Designing a nanobody against a protein from prophage PssSM-02

The target is a protein sequence from prophage PssSM-02 of Gammaproteobacteria: MKATNTAEFISELNAGVFANQIGHALSEVAAGVVDNKKVGTVTLTFTLKQIADSHQVTVNHKLAYKVPTKRGSRSEDTTLDTPMHVGSGGRLTLFPETPHADQMFSRDEGPIHAKS

The starting nanobody, numbered sequentially rather than by an antibody scheme, is: QVQLVESGGGLVQAGGSLRLSCAASGSTFGIKAMGWYRQAPGKQRELVAAITSQGYPTYADSVKGRFTISRGNAKNTVYLQMNSLSVEDTAVYYCAAAKLKRIPGSGASYYDDYWGQGTQVTVSS

Modelled complex:
Amino acid sequence: MKATNTAEFISELNAGVFANQIGHALSEVAAGVVDNKKVGTVTLTFTLKQIADSHQVTVNHKLAYKVPTKRGSRSEDTTLDTPMHVGSGGRLTLFPETPHADQMFSRDEGPIHAKS
Amino acid sequence: QVQLVESGGGLVQAGGSLRLSCAASGSTFGIKAMGWYRQAPGKQRELVAAITSQGYPTYADSVKGRFTISRGNAKNTVYLQMNSLSVEDTAVYYCAAAKLKRIPGSGASYYDDYWGQGTQVTVSS
């Protein structure tokens, strides 16, 4: 069993948008720390909840960061949900390791066929 | 609802290269990642490579360093460059797309997977 690949996991959240946001936040905080000789923070919080009775979880991912400024600090945060498949050993992936493992509802076969 | 059309498969000598392409059409809004699975005779279908809409690729260990997934200039097009092919790479290769959908009634989202019909890659020794 293999643990979640951290780099892949981070890069797959919100199709890569989360990874870009972390990079931006780290740079803003680092610049503020150097410019103002004050402590800054970047915090990542992941909250996982099973989706129905499936082998998928919702990964709620929060990025919160505090950029020191001359007179104080500036805080930003963002939160979003990304679904992820849970494979053997709890490995989180964007695509299922085995096809059909997490088919929760009928595939979108219906609107075109149902309405014709 | 999403149509995925693969091309570029064929017969190639061991050590050779092939480039697969896949285009998605139809209801493509909400596709957040595309990738490639393969299925060799007598084996289960396995993920080979994937790339997110922001351009982050992932690879199976068996193909790292030999295969490269990329996005095309056209939206919803992906390519798989396969180098240093061996007989173990012989398989039907399927394009896949992950489309973000909502669960009726709950408001939660999930990824639903779509598949192409596959393209045969045969590597001869």
């Amino acid at each position: 069993m293999k643990a979640t690949n951290t780099a892949e996991f981070i890069s797959e959240l919100n199709a890569g948008v989360f990874a870009n946001q972390i990079g931006h936040a780290l740079s803003e905080v680092a610049a503020g720390v150097v410019d103002n000789k004050k402590v800054g923070t970047v915090t990542l919080t992941f909250t996982l909840k099973q989706i129905a009775d499936s082998h998928q979880v919702t990964v709620n991912h929060k990025l919160a960061y505090k950029v020191p400024t001359k007179r104080g600090s500036r805080s930003e945060d963002t939160t979003l949900d990304t679904p992820m498949h849970v494979g053997s050993g709890g490995r989180l992936t964007l695509f299922p390791e085995t096809p059909h493992a997490d088919q929760m509802f009928s595939r979108d076969e219906g609107p075109i066929h149902a309405k014709s | 609802q999403v149509q995925l059309v693969e091309s570029g498969g064929g017969l190639v000598q061991a050590g050779g290269s092939l480039r697969l392409s896949c285009a998605a059409s139809g209801s493509t809004f909400g596709i957040k990642a595309m990738g490639w699975y393969r299925q060799a005779p007598g084996k289960q279908r396995e993920l080979v490579a994937a790339i997110t809409s922001q351009g982050y690729p992932t690879y199976a260990d068996s193909v790292k360093g030999r295969f490269t997934i990329s996005r095309g200039n056209a939206k919803n097009t992906v390519y798989l460059q396969m180098n240093s092919l061996s007989v173990e790479d012989t398989a039907v290769y399927y394009c896949a797309a992950a489309k973000l959908k909502r669960i009726p009634g709950s408001g939660a989202s999930y990824y639903d997977d779509y598949w192409g019909q596959g393209t045969q890659v045969t590597v001869s020794s």

All structures and binding outcomes here are computed predictions that have not been checked by experiment.

Q: What happens when the binder takes A33→N in CDR1?

A: Predicted binding is reduced. Asparagine still rests against target L94 and F95, but binder Q54 loses its backbone hydrogen bond with target A15 and its contact with G16, and binder D113 leaves target P96. A larger, polar group probably fits poorly beside these hydrophobic residues.

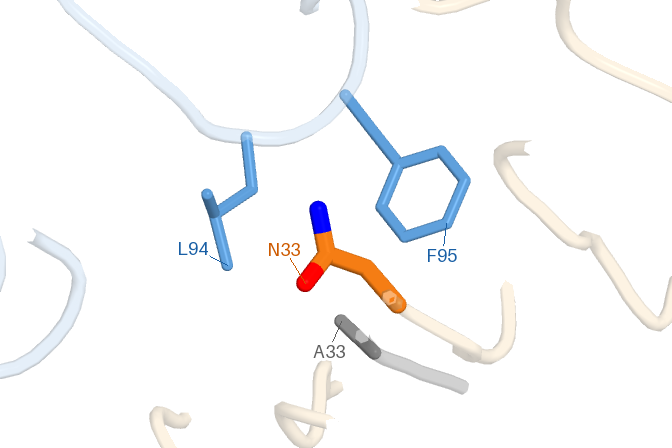
A33→N beside target L94 and F95, with the old side chain gray, the new one orange and target residues blue. Dashes in these pictures mark polar contacts in a single prediction; the discussion ignores those that don't recur across predictions.

Q: How does the starting design respond to T52→I in CDR2 with S109→I in CDR3?

A: The variant ranks far lower and cannot be placed reliably on the target. Binder S109 only grazes the surface, whereas T52 contacts target E12 and hydrogen-bonds to the A15 backbone. Isoleucine has no hydroxyl for that bond, a plausible cause, though the pair cannot be separated.

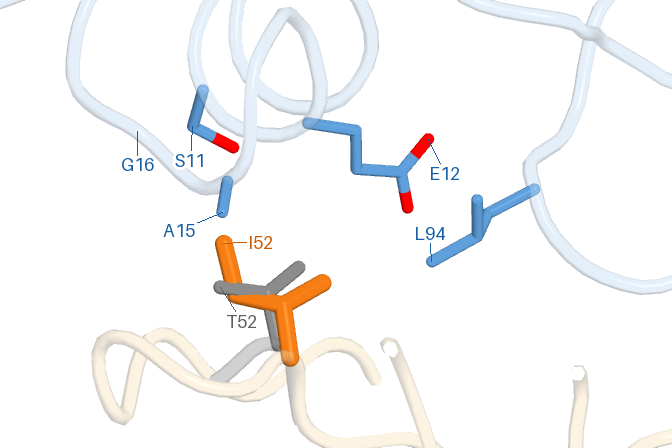
T52→I with target S11, E12, A15 and G16.

Q: What about P104→Y and Y111→V, both in CDR3?

A: Predicted binding is greatly reduced, and the binding mode becomes uncertain. Binder P104 has no consistent partner, but Y111 lies against target P83 and L94. Valine may be too short to cover that patch.

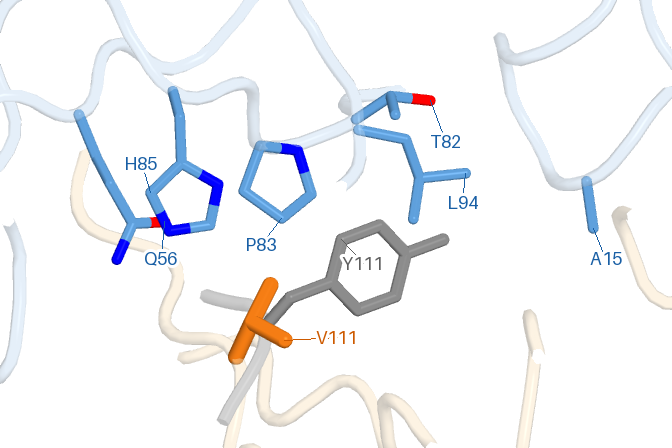
Y111→V, overlaid on the earlier pose, near target Q56, P83, H85 and L94.

Q: How do two leucines fare, Q54→L in CDR2 and Y110→L in CDR3?

A: This variant outperforms the start in silico and becomes the current lead. Binder L54 gives up glutamine's hydrogen bond to target N20 but keeps the backbone bond with A15 and the packing along A15, G16 and V17. Binder position 110 switches from target F105 to I51. Both sites are nonpolar and plausibly suit leucine, so either substitution could be responsible.

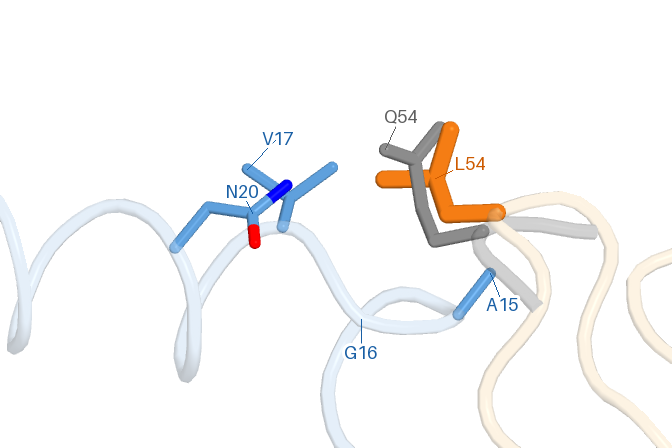
Q54→L alongside target A15, G16, V17 and N20.

Q: What if the current lead takes T58→I in CDR2 and the reversal L110→Y?

A: It ranks far worse. Binder I58 keeps target E8 and adds E12, which binder T52 stops touching. Y110 only skims target I51, where leucine packs. Weaker packing there and a nonpolar group between glutamates may both matter, but the contacts hardly explain so large a drop.

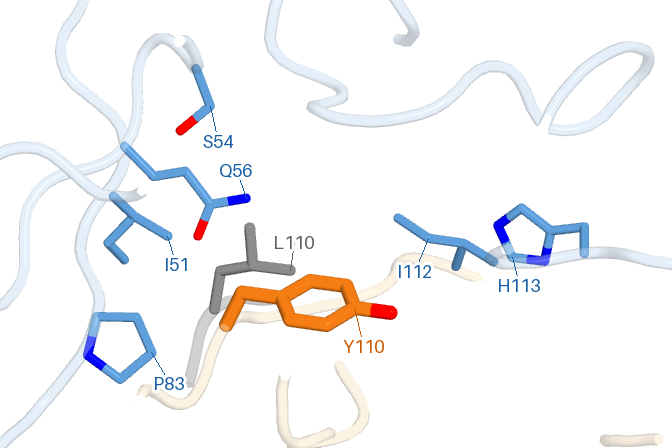
L110→Y near target I51, S54, Q56 and P83.

Q: What follows from L100→H and Y111→S in CDR3?

A: The pair is predicted to be severely damaging, leaving no dependable model of the complex. In the current lead both residues contact target P83, and Y111 also reaches target L94 and bonds through its backbone to Q56. Polar replacements probably strip away hydrophobic cover.

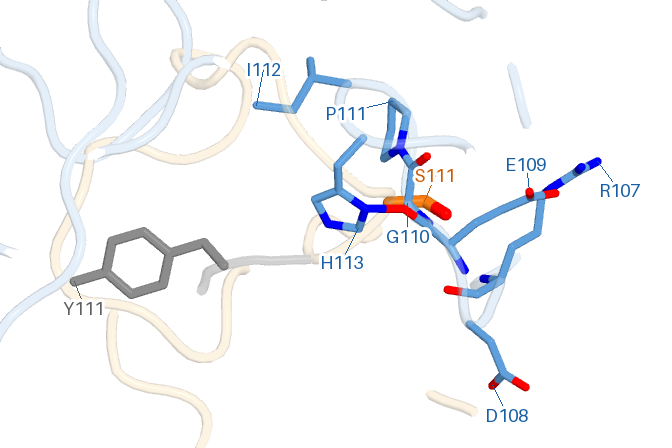
Y111→S, overlaid on the earlier pose, with target residues R107 through H113.

Q: And Y111→I with Y114→T in the same loop?

A: Predicted binding is essentially unchanged, so the current lead stays. Binder I111 retains the backbone bond to target Q56 and the contacts with P83 and L94, adding H85. T114 drops tyrosine's contact with target S106. Elsewhere, binder L47 gains a backbone bond with target E97, while binder D113 loses target P96. A sizable aliphatic side chain apparently can replace the ring at 111.

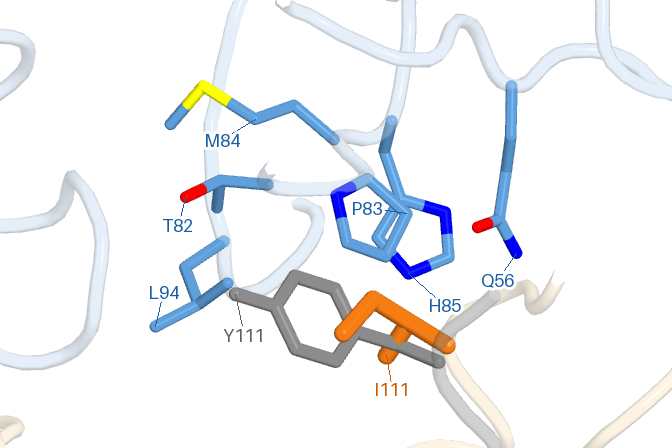
Y111→I among target Q56, P83, H85 and L94.

Q: What is the effect of K32→Q in CDR1 with S53→I in CDR2?

A: Predicted binding is improved, and both substitutions join the current lead. Binder I53 settles against target A15, which serine only brushes, while Q32 remains peripheral, like the lysine before it. The added nonpolar contact is a reasonable explanation, although removing a charge may also contribute.

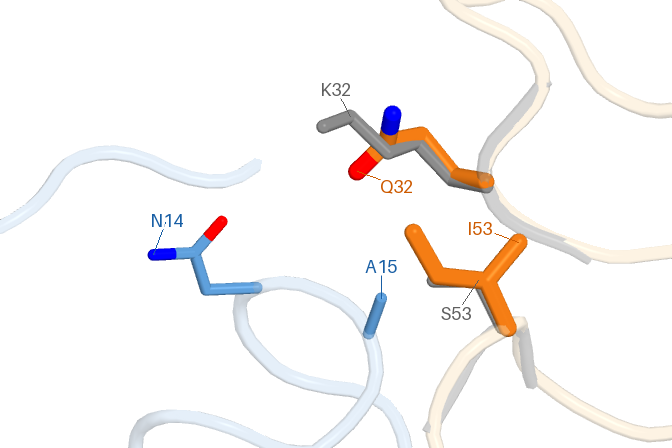
K32→Q and S53→I beside target N14 and A15.

Q: What does D113→Y in CDR3 do alone?

A: It is predicted to be advantageous and is carried forward. Aspartate hydrogen-bonds to target H85 and touches P96. Tyrosine instead bonds to the target L94 backbone and spreads across L94, F95, P96 and M104, a hydrophobic surface likely to prefer a ring to a charge. Binder L47 also gains packing and a backbone bond with target E97, though binder R45 leaves target P99.

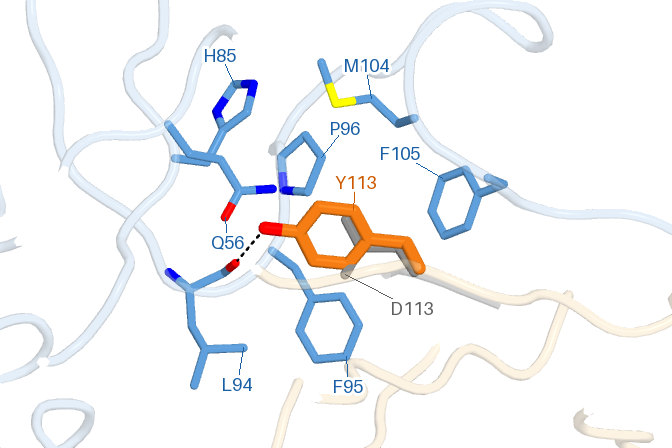
D113→Y with target H85, L94, F95, P96 and M104.

Q: How does T52→N in CDR2 combine with A98→W in CDR3?

A: The variant badly underperforms in silico, with no trustworthy placement. Asparagine may not reproduce threonine's hydrogen bond to the target A15 backbone. Binder A98 already touches target F95, so tryptophan may also lack room.

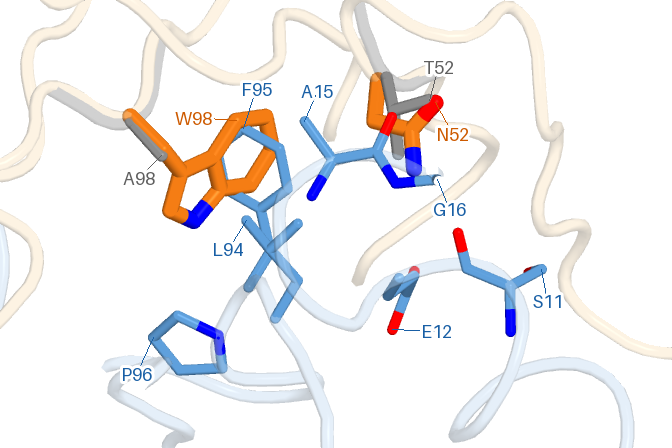
T52→N and A98→W, overlaid on the earlier pose, with target E12, A15, L94 and F95.

Q: What comes of G35→M in CDR1 with Y113→F in CDR3?

A: Predicted binding is sharply reduced, and the nanobody shifts. Binder F113 keeps target P96 but trades the L94 hydrogen bond for contacts with Q103 and R107. Binder Y37 and L47 lose target F95, which M35 scarcely reaches, and binder A33 loses target L94. Either the missing hydroxyl or the added bulk at 35 could drive the movement.

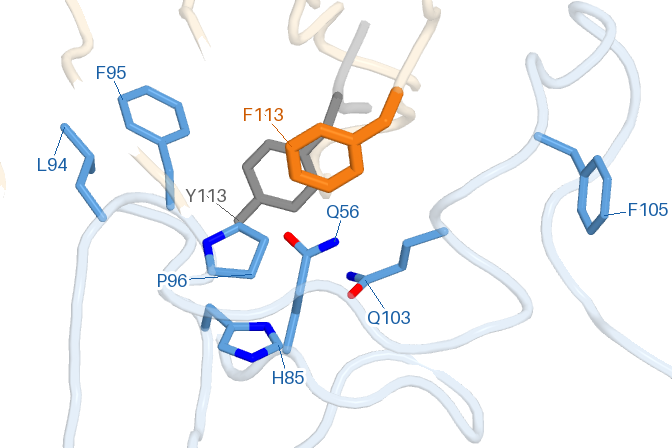
Y113→F near target L94, F95, P96 and Q103.

Q: Where do two tyrosines leave the design, Q32→Y in CDR1 and L54→Y in CDR2?

A: It ranks lower. Binder Y32 gains hydrogen bonds to the target backbone at E12, N14 and A15, and binder K64 forms a salt bridge with target E8. However, Y54 loses target G16, and binder T52, I53 and Y56 lose packing against target E12, A15 and A19, respectively. The looser CDR2 fit seems to outweigh the new bonds.

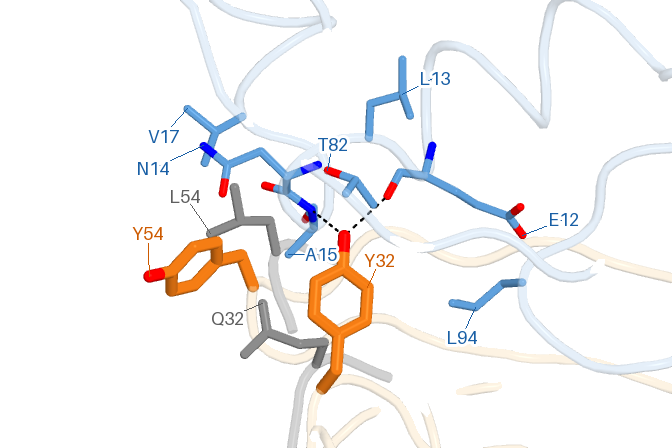
Q32→Y and L54→Y with target E12, N14, A15 and V17.

Q: What about T52→L in CDR2 and A96→L in CDR3?

A: This pair ranks far worse, and its position on the target is unresolved. Leucine cannot make threonine's side-chain bond to target A15, and at 96 it may crowd target F95, which alanine already contacts.

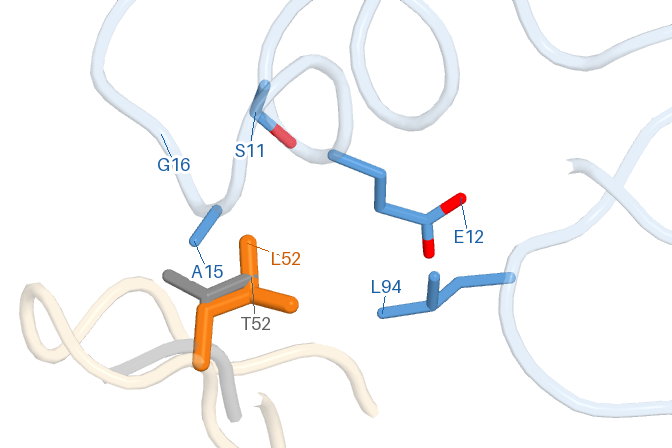
T52→L beside target S11, E12, A15 and G16.

Q: How do T58→V in CDR2 and K99→T in CDR3 compare with the current lead?

A: They are predicted to be tolerated, ranking about level, and are not kept. Valine, similar in shape to threonine, holds the contacts with target E8 and E12 without the hydrogen bond to E12, suggesting that bond is dispensable. Neither residue at binder position 99 engages the target steadily.

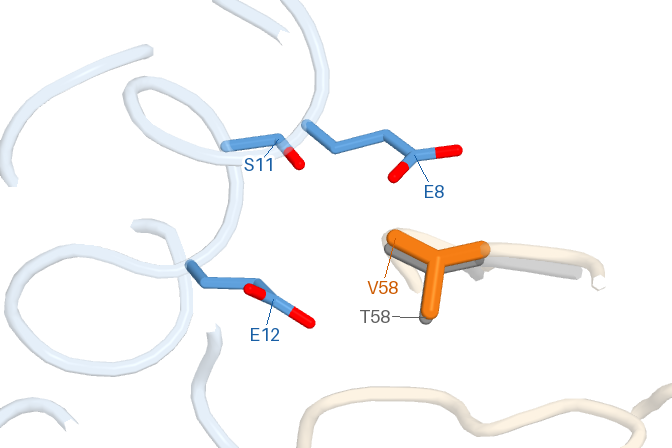
T58→V with target E8, S11 and E12.

Q: What happens with Y59→W in CDR2 and A98→Y in CDR3?

A: Predicted binding is greatly reduced. Binder position 59 stays marginal to target E8. Y98 keeps target F95, adds L94 and bonds to the P83 backbone, but binder A33 and L110 lose target L94 and I51, and binder T58 loses its bond to target E12. The ring at 98 may push neighboring surfaces apart.

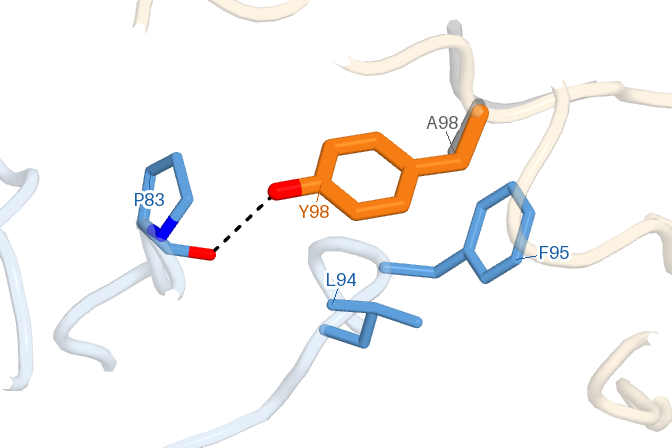
A98→Y next to target P83, L94 and F95.

Q: How does G35→L in CDR1 fare with Y114→A in CDR3?

A: The variant ranks far lower. Alanine removes only a faint contact with target F105. Binder L35 now presses against target F95, but the nanobody moves, pulling its Y37 and L47 off that ring and its A33 off target L94. Binder D61 also approaches the like-charged target E8. The resemblance to the G35→M variant points to bulk at 35 as the likely cause.

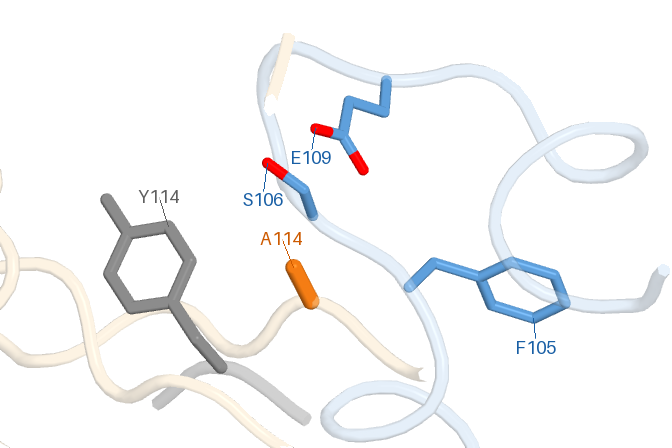
Y114→A near target F105, S106 and E109.

The best design overall carries K32→Q, S53→I, Q54→L, Y110→L and D113→Y. It ranks far higher than the start, with a confidently predicted interface.

Its sequence is: QVQLVESGGGLVQAGGSLRLSCAASGSTFGIQAMGWYRQAPGKQRELVAAITILGYPTYADSVKGRFTISRGNAKNTVYLQMNSLSVEDTAVYYCAAAKLKRIPGSGASLYDYYWGQGTQVTVSS

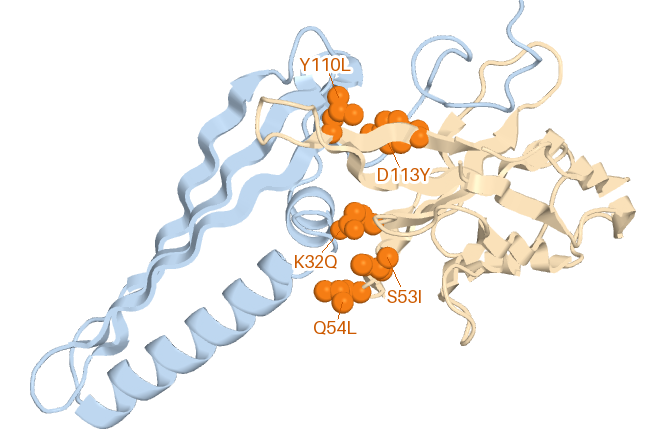
The final complex, with the target pale blue, the binder pale orange and side chains that differ from the start as orange spheres.

The predictions favor a binder that encloses target F95 with Y37, L47 and small residues at 33, 35, 50, 96 and 98. Every variant enlarging 33, 35, 96 or 98 ranks lower, though only 33 is changed alone. Beside this pocket, tyrosine at 113 is the one improvement isolated to a single substitution, covering target L94 to P96 and M104 while bonding to the backbone. The favored CDR3 is also hydrophobic at 100, 110 and 111, facing target I51, P83 and L94, with either tyrosine or isoleucine accepted at 111.

Along target E8 to N20, the models favor binder T52 with its hydrogen bond to the A15 backbone, aliphatic side chains at 53 and 54, the retained Y56, and threonine or valine at 58. They argue against replacing T52 or shrinking 111 to valine or serine, although that evidence comes from paired substitutions. They also disfavor bulky side chains that win new contacts at the expense of the existing fit.